# Editing a minibinder against a Pseudomonas HEAT repeat protein

Target, a HEAT repeat-containing protein from Pseudomonas (possibly one domain of it): MSREDLDNFRALDDSRKIEFLAHVDEFLELDFATFLAWLACDPEQDDLLRIEAIKVIGLYKGNYDGHLIQQKILSLALEQDEDDEIRVYAFNAVSHLEVSNAEIDASAQTVLSDEYILIKAAAFSLIAQHKHLLVAQAALRAIQGDEEFGKAARRELGTLS

Starting minibinder, 63 residues: MEKLKKRFEEVKENAGSMTSEEKYNEFFYVLFNLSREDGGLDTEEERKLSREILEFRVKALTS

In silico complex, binder last:
């Protein structure tokens, strides 16, 4: 996605923006991905547009250092006042991106919380998909005793190799 | 949408023989591509299917 594509995108109304994002099929330039992360995090934007931006970031973030993009998207996932559907898509998008140790720890706190089960399952899935990381293995061990996810954590630890 | 429904039904049928990584990749693929076949996410059928996928994952993780 080029700079010209970003300029054209910004000029579209919301329904045309959603349609444009639904047809993205190549990796995003850093500037475009950064703009989409801002859009996803803006509560004044249409929720469907925010969700579509999250999906495109998860599918098509490019091969640049996107650490700030991942941090912004995970902040949505961790925001307890945010819409549940947006939080779930945010967790799922970050699950397929690189994450920091702090982001894994925050996801583990979500699994062990009393939050909505769909949110907790999304957070667990994020941790499990990064189980090659030592911090994620430590998080899975912390979850082993949990009534809801302990069995799943033991299964993931049992398949490390 | 019909292709994604079929793909999710296959995941449900084969879940017992799939690795965790295989299941997570299939859930991601279906969830993130639902809107792309129809040019937007917000059909009642798409919302229903996304909820079914998420509920299936909860069941798989908590059982």
């Amino acid at each position: 996605m080029s700079r010209e594509d970003l300029d054209n995108f910004r000029a579209l109304d919301d329904s045309r923006k959603i349609e444009f994002l639904a047809h993205v099929d190549e990796f995003l330039e850093l500037d475009f991905a950064t703009f989409l992360a801002w859009l996803a995090c803006d509560p004044e934007q249409d929720d469907l547009l925010r969700i579509e931006a999250i999906k495109v970031i998860g599918l098509y973030k490019g091969n640049y250092d996107g650490h700030l993009i991942q941090q912004k998207i995970l902040s949505l996932a961790l925001e307890q006042d945010e819409d549940d559907e947006i939080r779930v898509y945010a967790f799922n998008a970050v699950s397929h991106l690189e994450v920091s140790n702090a982001e894994i720890d925050a996801s583990a706190q979500t699994v062990l919380s009393d939050e909505y089960i769909l949110i907790k399952a999304a957070a667990f899935s994020l941790i499990a998909q990064h189980k090659h990381l030592l911090v994620a293995q430590a998080a899975l061990r912390a979850i082993q005793g949990d009534e809801e996810f302990g069995k799943a954590a033991r299964r993931e630890l049992g398949t490390l190799s | 949408m019909e292709k994604l429904k079929k793909r999710f039904e296959e995941v449900k049928e084969n879940a017992g023989s799939m690795t965790s990584e295989e299941k997570y990749n299939e859930f991601f693929y279906v969830l993130f591509n639902l809107s792309r076949e129809d040019g937007g996410l917000d059909t009642e059928e798409e919302r229903k299917l996304s909820r079914e996928i998420l509920e299936f994952r909860v069941k798989a993780l908590t059982s």

The site is mostly helical. The binder's second helix runs from target A22 past L59, Y89, N92 and H96 to E156, while its third lies against target L118, A121, F124 and F149.

All structures, and all verdicts on binding, are computed rather than measured. Each step edits the baseline, the best design so far. Edited residues always belong to the binder.

## Step 1: F28M+L61T

F28 packs against target L59 and H96, and L61 against target A121, F124 and F149. Is this pair predicted to enhance affinity, reduce it or leave it alone?

Result: Affinity-reducing, by a large predicted margin. No reliable complex emerges. Shrinking both hydrophobic side chains may remove more packing than this design can spare.

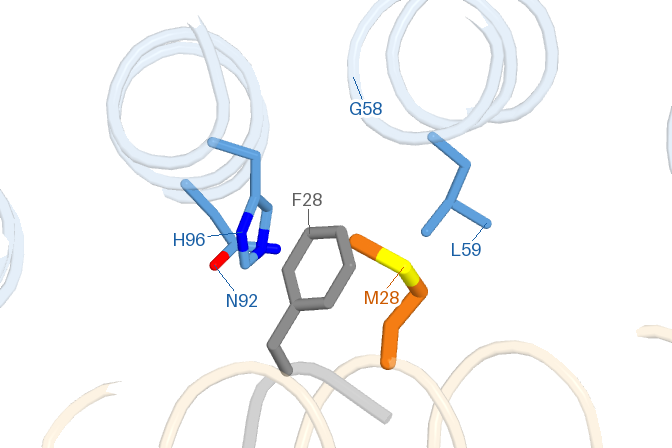
F28M beside target L59, N92 and H96, with the old side chain gray, the new one orange and target residues blue. Dashes in these pictures mark polar contacts in a single prediction; the text counts only contacts that most of the models share.

## Step 2: L31A+R36K

L31 rests on target Y89. R36 hydrogen-bonds to the target backbone at L21, A22 and V24. Are these edits expected to strengthen binding?

Result: No, they are predicted to weaken it greatly. The binder cannot be placed with confidence. Alanine has little reach, and lysine lacks arginine's broad fan of hydrogen-bond donors, so either could be responsible.

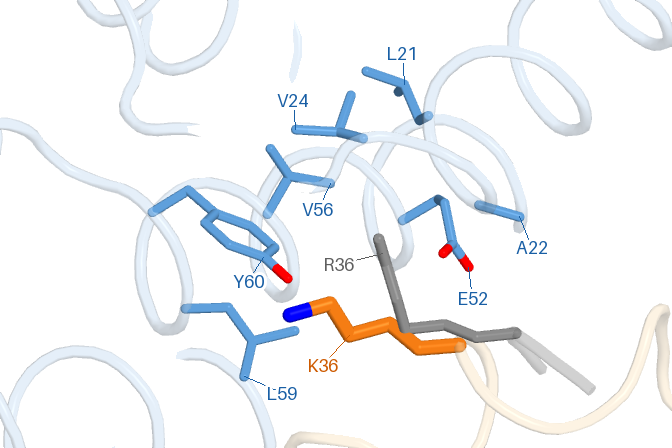
R36K, overlaid on the baseline pose, near target L21, A22 and V24.

## Step 3: Y24H+F28M+E44P+R57Q

Y24 lies on target S125, A128 and Q129 and bonds to E156. F28 contacts target L59 and H96, R57 bonds to target N92, and E44 has no steady partner. Would you keep this variant or drop it?

Result: Keep it; predicted binding improves, and it becomes the baseline. H24 bonds to target S95, and M28 packs on target N92 and H96. Q57 bonds to target N92 and S125 and touches A121, while P44 remains unengaged. Smaller polar side chains at 24 and 57 may suit this polar patch. F28M, also present in step 1, is evidently tolerable in this company.

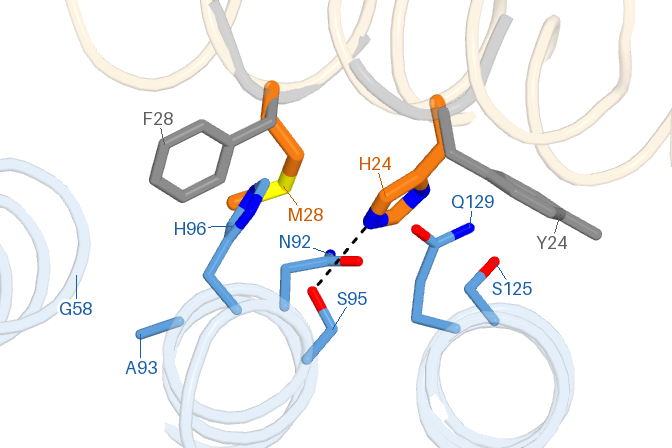
Y24H and F28M around target N92, S95, H96 and Q129.

## Step 4: S20G+L31M

S20 hydrogen-bonds to target E156, and L31 contacts target Y89. You need predicted binding at least as good as the baseline's. Does this variant clear that bar?

Result: No, it falls far short, with no dependable pose. Glycine removes the bonding hydroxyl and can loosen a helix, while flexible methionine may sit less snugly on the ring.

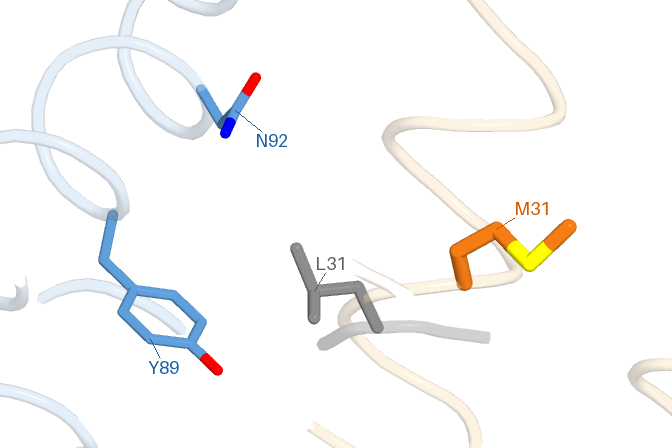
L31M, overlaid on the baseline pose, beside target Y89 and N92.

## Step 5: E21P+N25D+F27M+Q57L

E21 and N25 graze target Q129, and F27 grazes target N92. Q57 bonds to target N92 and S125. How would you categorise the predicted effect on affinity?

Result: Strongly affinity-reducing in the prediction, which yields no trustworthy complex. Leucine cannot make glutamine's side-chain hydrogen bonds, and proline may disturb the second helix.

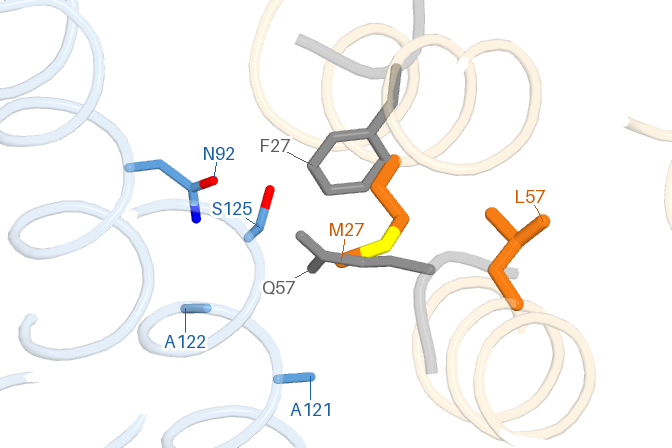
Q57L and F27M near target N92, A121 and S125.

## Step 6: M28Y+G39W

M28 packs on target N92 and H96, while loop residue G39 only brushes target E19, A22 and H23. Is this pair predicted to strengthen binding?

Result: No, predicted binding is much weaker. Yet Y28 bonds to the backbone of target G58 and adds packing on L59, and W39 meets target E19. These contacts do not explain the loss; perhaps the loop needs glycine's flexibility.

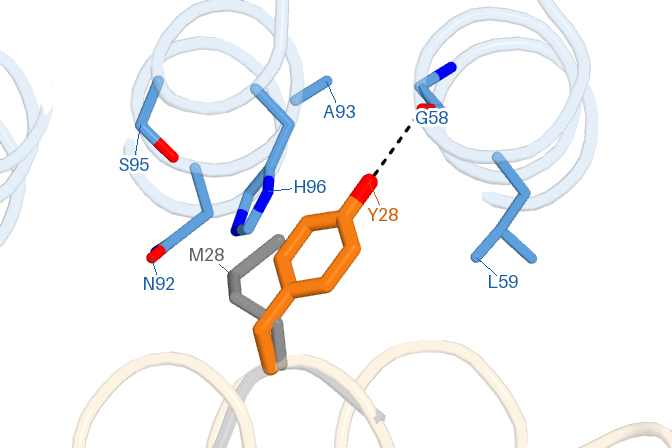
M28Y among target G58, L59, N92 and H96.

## Step 7: A60I+L61T

The backbone of A60 bonds to target R155, and L61 packs against target A121, F124 and F149. Keep or drop?

Result: Keep it; modelled binding improves, making this the baseline. I60 retains the backbone bond. T61 stays on both target phenylalanines, and binder V58 now touches target A121. The smaller threonine may let the helix settle differently, though A60I could contribute too. L61T also featured in step 1, so context seems to matter.

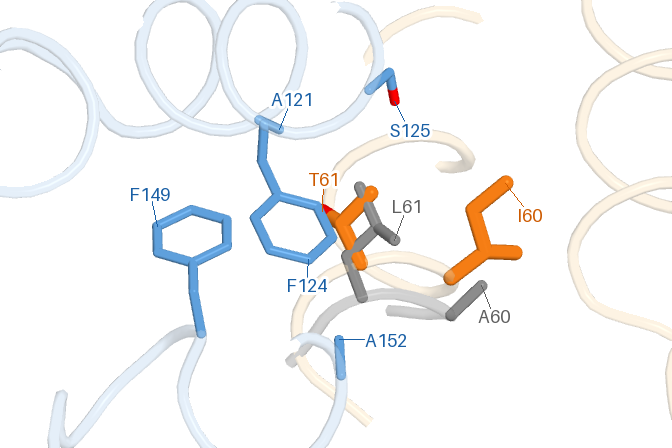
L61T and A60I near target A121, F124 and F149.

## Step 8: M28R+R36K+T61I+T62I

M28 contacts target N92 and H96, and R36 holds the target backbone at L21, A22 and V24. T61 and T62 share target F149. Does this variant at least match the baseline's predicted binding?

Result: No, it falls short. R28 reaches the backbone of target G58 but leaves N92. K36 gains target Y60 but loses the L21 bond. I61 reaches target A121, which binder Q57 leaves, and I62 loses target E148. The gains, including a salt bridge from binder E46 to target K55, apparently cannot offset the losses.

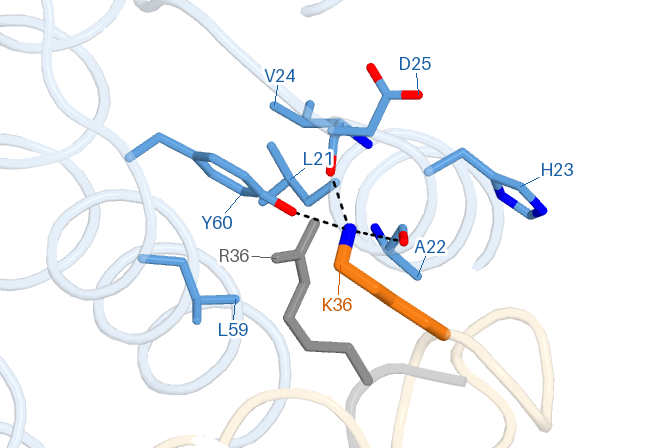
R36K beside target L21, A22, V24 and Y60.

## Step 9: H24R+F27M+R36D+Q57L

H24 packs on target Q129 and F27 on target N92. R36 bonds to the target backbone around A22, and Q57 to target N92 and S125. Would predicted affinity rise, fall or hold?

Result: It falls sharply, and the modelled placement is unreliable. Aspartate is short and negative, probably a poor partner for backbone carbonyl oxygens, and leucine again removes the glutamine amide.

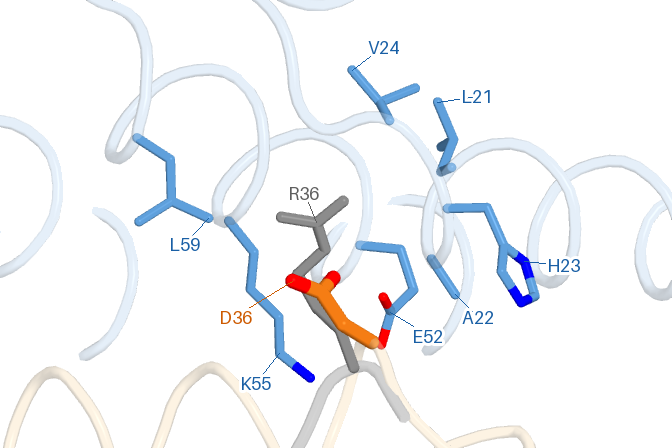
R36D, overlaid on the baseline pose, near target L21, A22 and V24.

## Step 10: M28Y+F32Y+R36S+T61I

F32 nestles among target K55, L59, Y89, N92 and A93. M28 touches target N92 and H96, R36 holds the backbone around target A22, and T61 meets target F124 and F149. Are these edits likely to strengthen modelled binding?

Result: No, a large weakening is predicted. Y32 loses target A93, Y28 keeps only target H96, and S36 makes just glancing contact, although I61 adds target A121. Losing arginine's bonds is a plausible cause, and the hydroxyl at 32 may fit poorly.

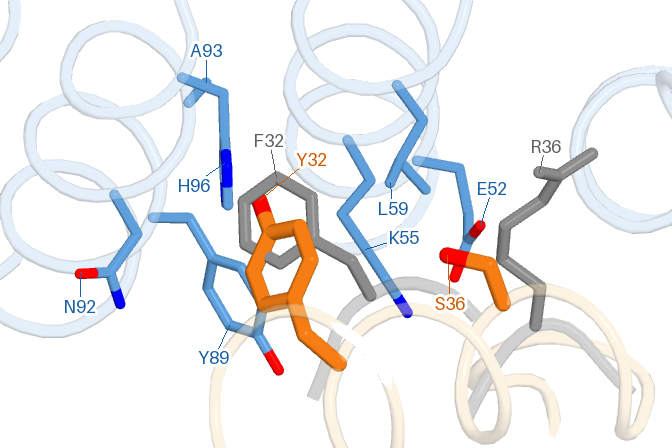
F32Y and R36S near target K55, L59, Y89 and A93.

## Step 11: H24T+L31I+R36E+L54V

H24 contacts target Q129, L31 target Y89, and L54 target E85 and L118. R36 bonds to the backbone around target A22. Would you keep this variant?

Result: Drop it; predicted binding suffers badly, with no convincing pose. Glutamate probably repels the carbonyls that arginine holds, and the three new beta-branched residues may strain their helices.

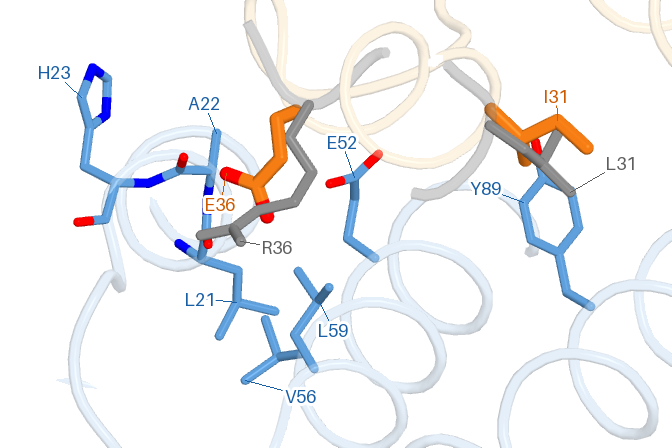
R36E and L31I, overlaid on the baseline pose, near target A22, E52 and Y89.

## Step 12: M28N+L41N

M28 packs against target N92 and H96, while loop residue L41 has no lasting target contact. Does this pair meet the baseline's predicted binding?

Result: Yes, and surpasses it, becoming the baseline. N28 hydrogen-bonds to target H96 and the backbone of N92, despite some packing lost by binder F27, R36 and R51. A short amide seems well matched here. N41 still has no steady partner, but an indirect effect is possible.

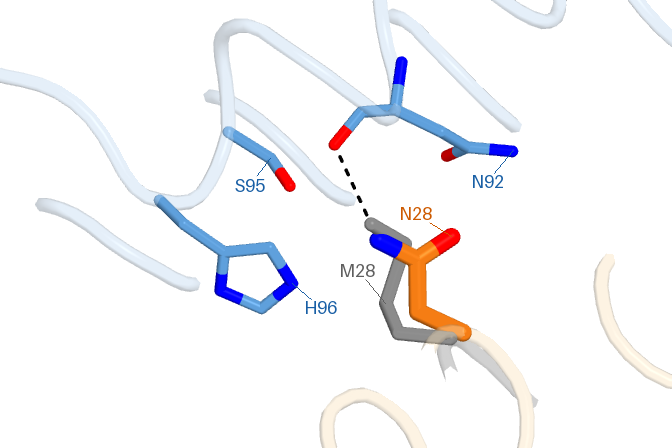
M28N beside target N92, S95 and H96.

## Step 13: N28Q+E55M

N28 bonds to target H96 and the backbone of N92, and E55 skims target L118. Enhancing, reducing or neutral for predicted affinity?

Result: Affinity-reducing, as modelled. Q28 keeps both bonds but packs on target H96 instead of N92. M55 still only skims the target, and binder Q57 loses target A122. The longer amide may fit less well, though the contacts leave the cause uncertain.

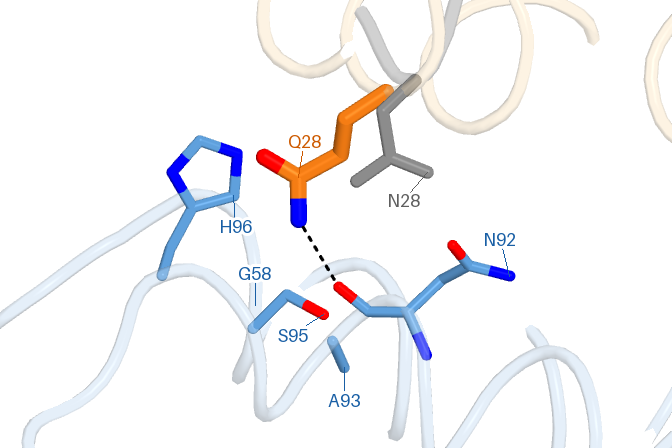
N28Q near target N92 and H96.

## Step 14: S20A+L31K

S20 bonds to target E156, and L31 leans on target Y89. Is predicted binding likely to tighten?

Result: No, it is expected to be far weaker. A20 cannot keep the bond. K31 trades target Y89 for a hydrogen bond to N92, while binder Q57 loses its bond to that residue and binder N28 its bond to that backbone. Lysine may disrupt the network around target N92.

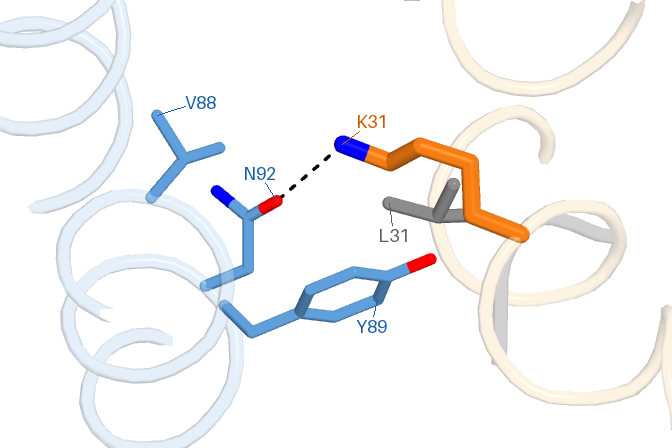
L31K beside target Y89 and N92.

## Step 15: N28D+R36Q

N28 bonds to target N92 and H96, and R36 to the target backbone at L21, A22 and V24. Keep or drop?

Result: Drop it; computed binding suffers greatly, and no credible complex forms. Aspartate lacks asparagine's hydrogen-bond donor, and glutamine lacks arginine's reach and charge, so both sites may be compromised.

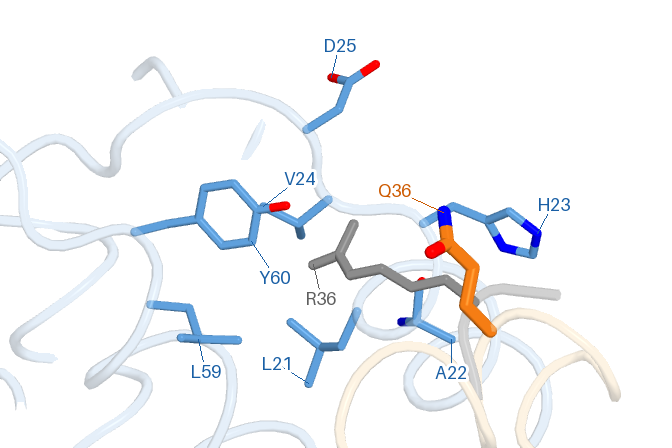
R36Q near target L21, A22, V24 and Y60.

## Step 16: N25A+L31Q+L54V+T62S

N25 now bonds to target Q129. L31 packs on target Y89, L54 on target V88, and T62 on target E148 and F149. Is the variant predicted to be at least as good as the baseline?

Result: No, it misses by a wide margin, and its position on the target is uncertain. Each edit trims a contacting side chain or makes it polar, so the damage may be cumulative.

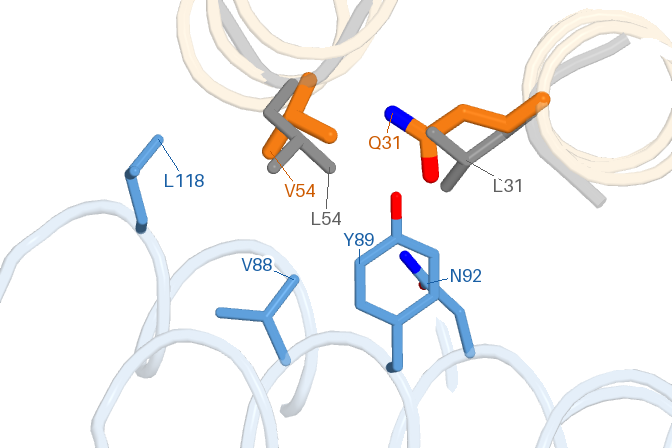
L54V and L31Q, overlaid on the baseline pose, near target V88, Y89 and L118.

## Step 17: L31N+S35A+I60F+S63L

L31 contacts target Y89, and S35 bonds to target E52 and K55. The backbones of I60 and S63 bond to target R155. Which way does predicted affinity move, if at all?

Result: Steeply down in the prediction. N31, A35 and F60 scarcely reach the target, though L63 keeps its backbone bond. Binder F32 also leaves target Y89, and binder H24 switches from target S95 to S125 and E156, suggesting that the helix shifts.

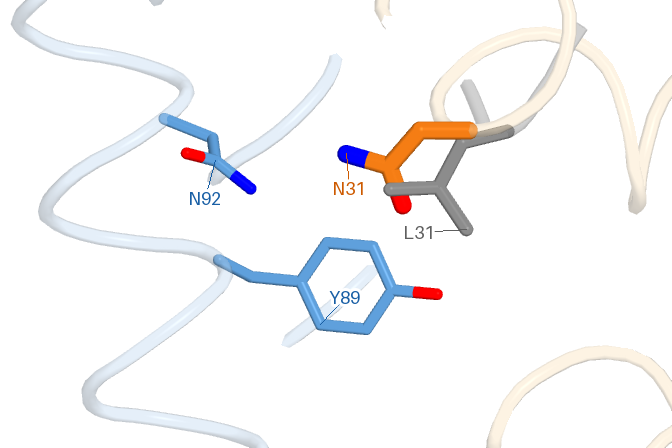
L31N beside target Y89 and N92.

## Step 18: E55L+T61L

E55 brushes target L118, and T61 rests on target F124 and F149. Is this pair expected to strengthen binding?

Result: No, it is predicted to weaken it. L55 remains peripheral. L61 regains target A121, but binder Q57 loses target N92, A121 and A122. A larger residue at 61 may unsettle Q57 in this background, although E55L cannot be ruled out.

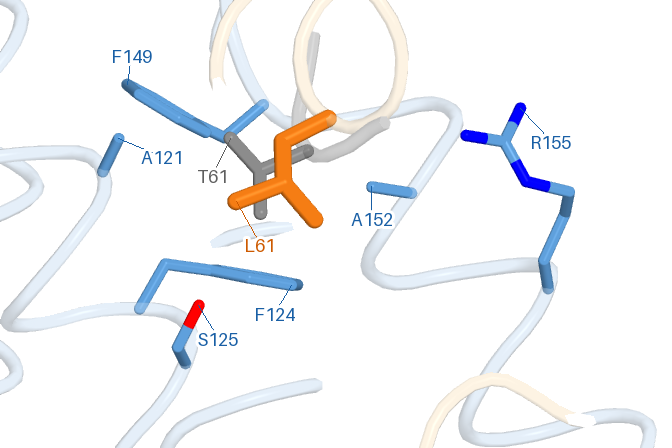
T61L among target A121, F124 and F149.

## Step 19: S20R+F32L

S20 bonds to target E156, and F32 sits among target K55, L59, Y89, N92 and A93. Would you keep this variant or drop it?

Result: Drop it; predicted binding suffers heavily, without a secure pose. Leucine may underfill the space the ring occupies, and arginine may be too long despite its favorable charge.

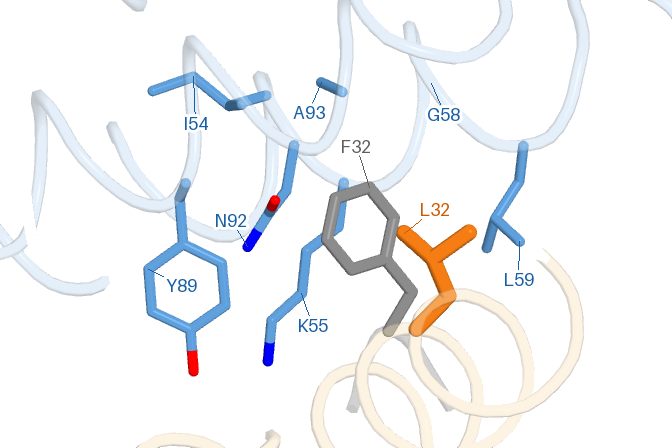
F32L, overlaid on the baseline pose, among target K55, L59, Y89 and A93.

## The final design

The best design comes from step 12 and carries Y24H+F28N+L41N+E44P+R57Q+A60I+L61T. Its interface is confidently modelled, and its predicted binding is far better than the start's.

Final sequence: MEKLKKRFEEVKENAGSMTSEEKHNEFNYVLFNLSREDGGNDTPEERKLSREILEFQVKITTS

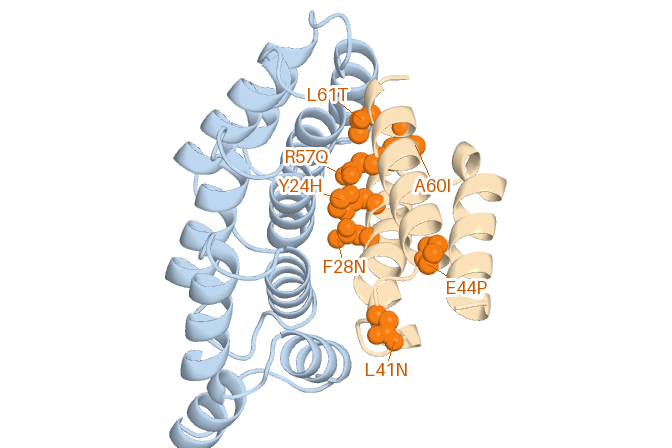
The whole final complex, target pale blue and binder pale orange, with side chains that differ from the start as orange spheres.

## What this target wants

Because edits always came in groups, preferences at single positions are inferences.

The predictions favor a hydrophobic center, with binder L31 on target Y89 and binder F32 between target L59, Y89 and A93. Around it they favor arginine at 36 for the target backbone near A22, serine at 35 for target E52 and K55, and serine at 20 for target E156. Every variant that replaced one of these fared worse.

Along target N92, S95, H96 and S125, they favor modest polar side chains: binder H24, N28 and Q57. On the third helix, binder L54 and V58 supply hydrophobic packing, T61 and T62 cover target F149, and the backbone at 60 and 63 meets target R155.

The predictions argue against acidic or short residues at binder position 36, polar ones at 31, leucine at 57, and enlarging 28 or 61 in this design. Extra contacts alone do not ensure better predicted binding.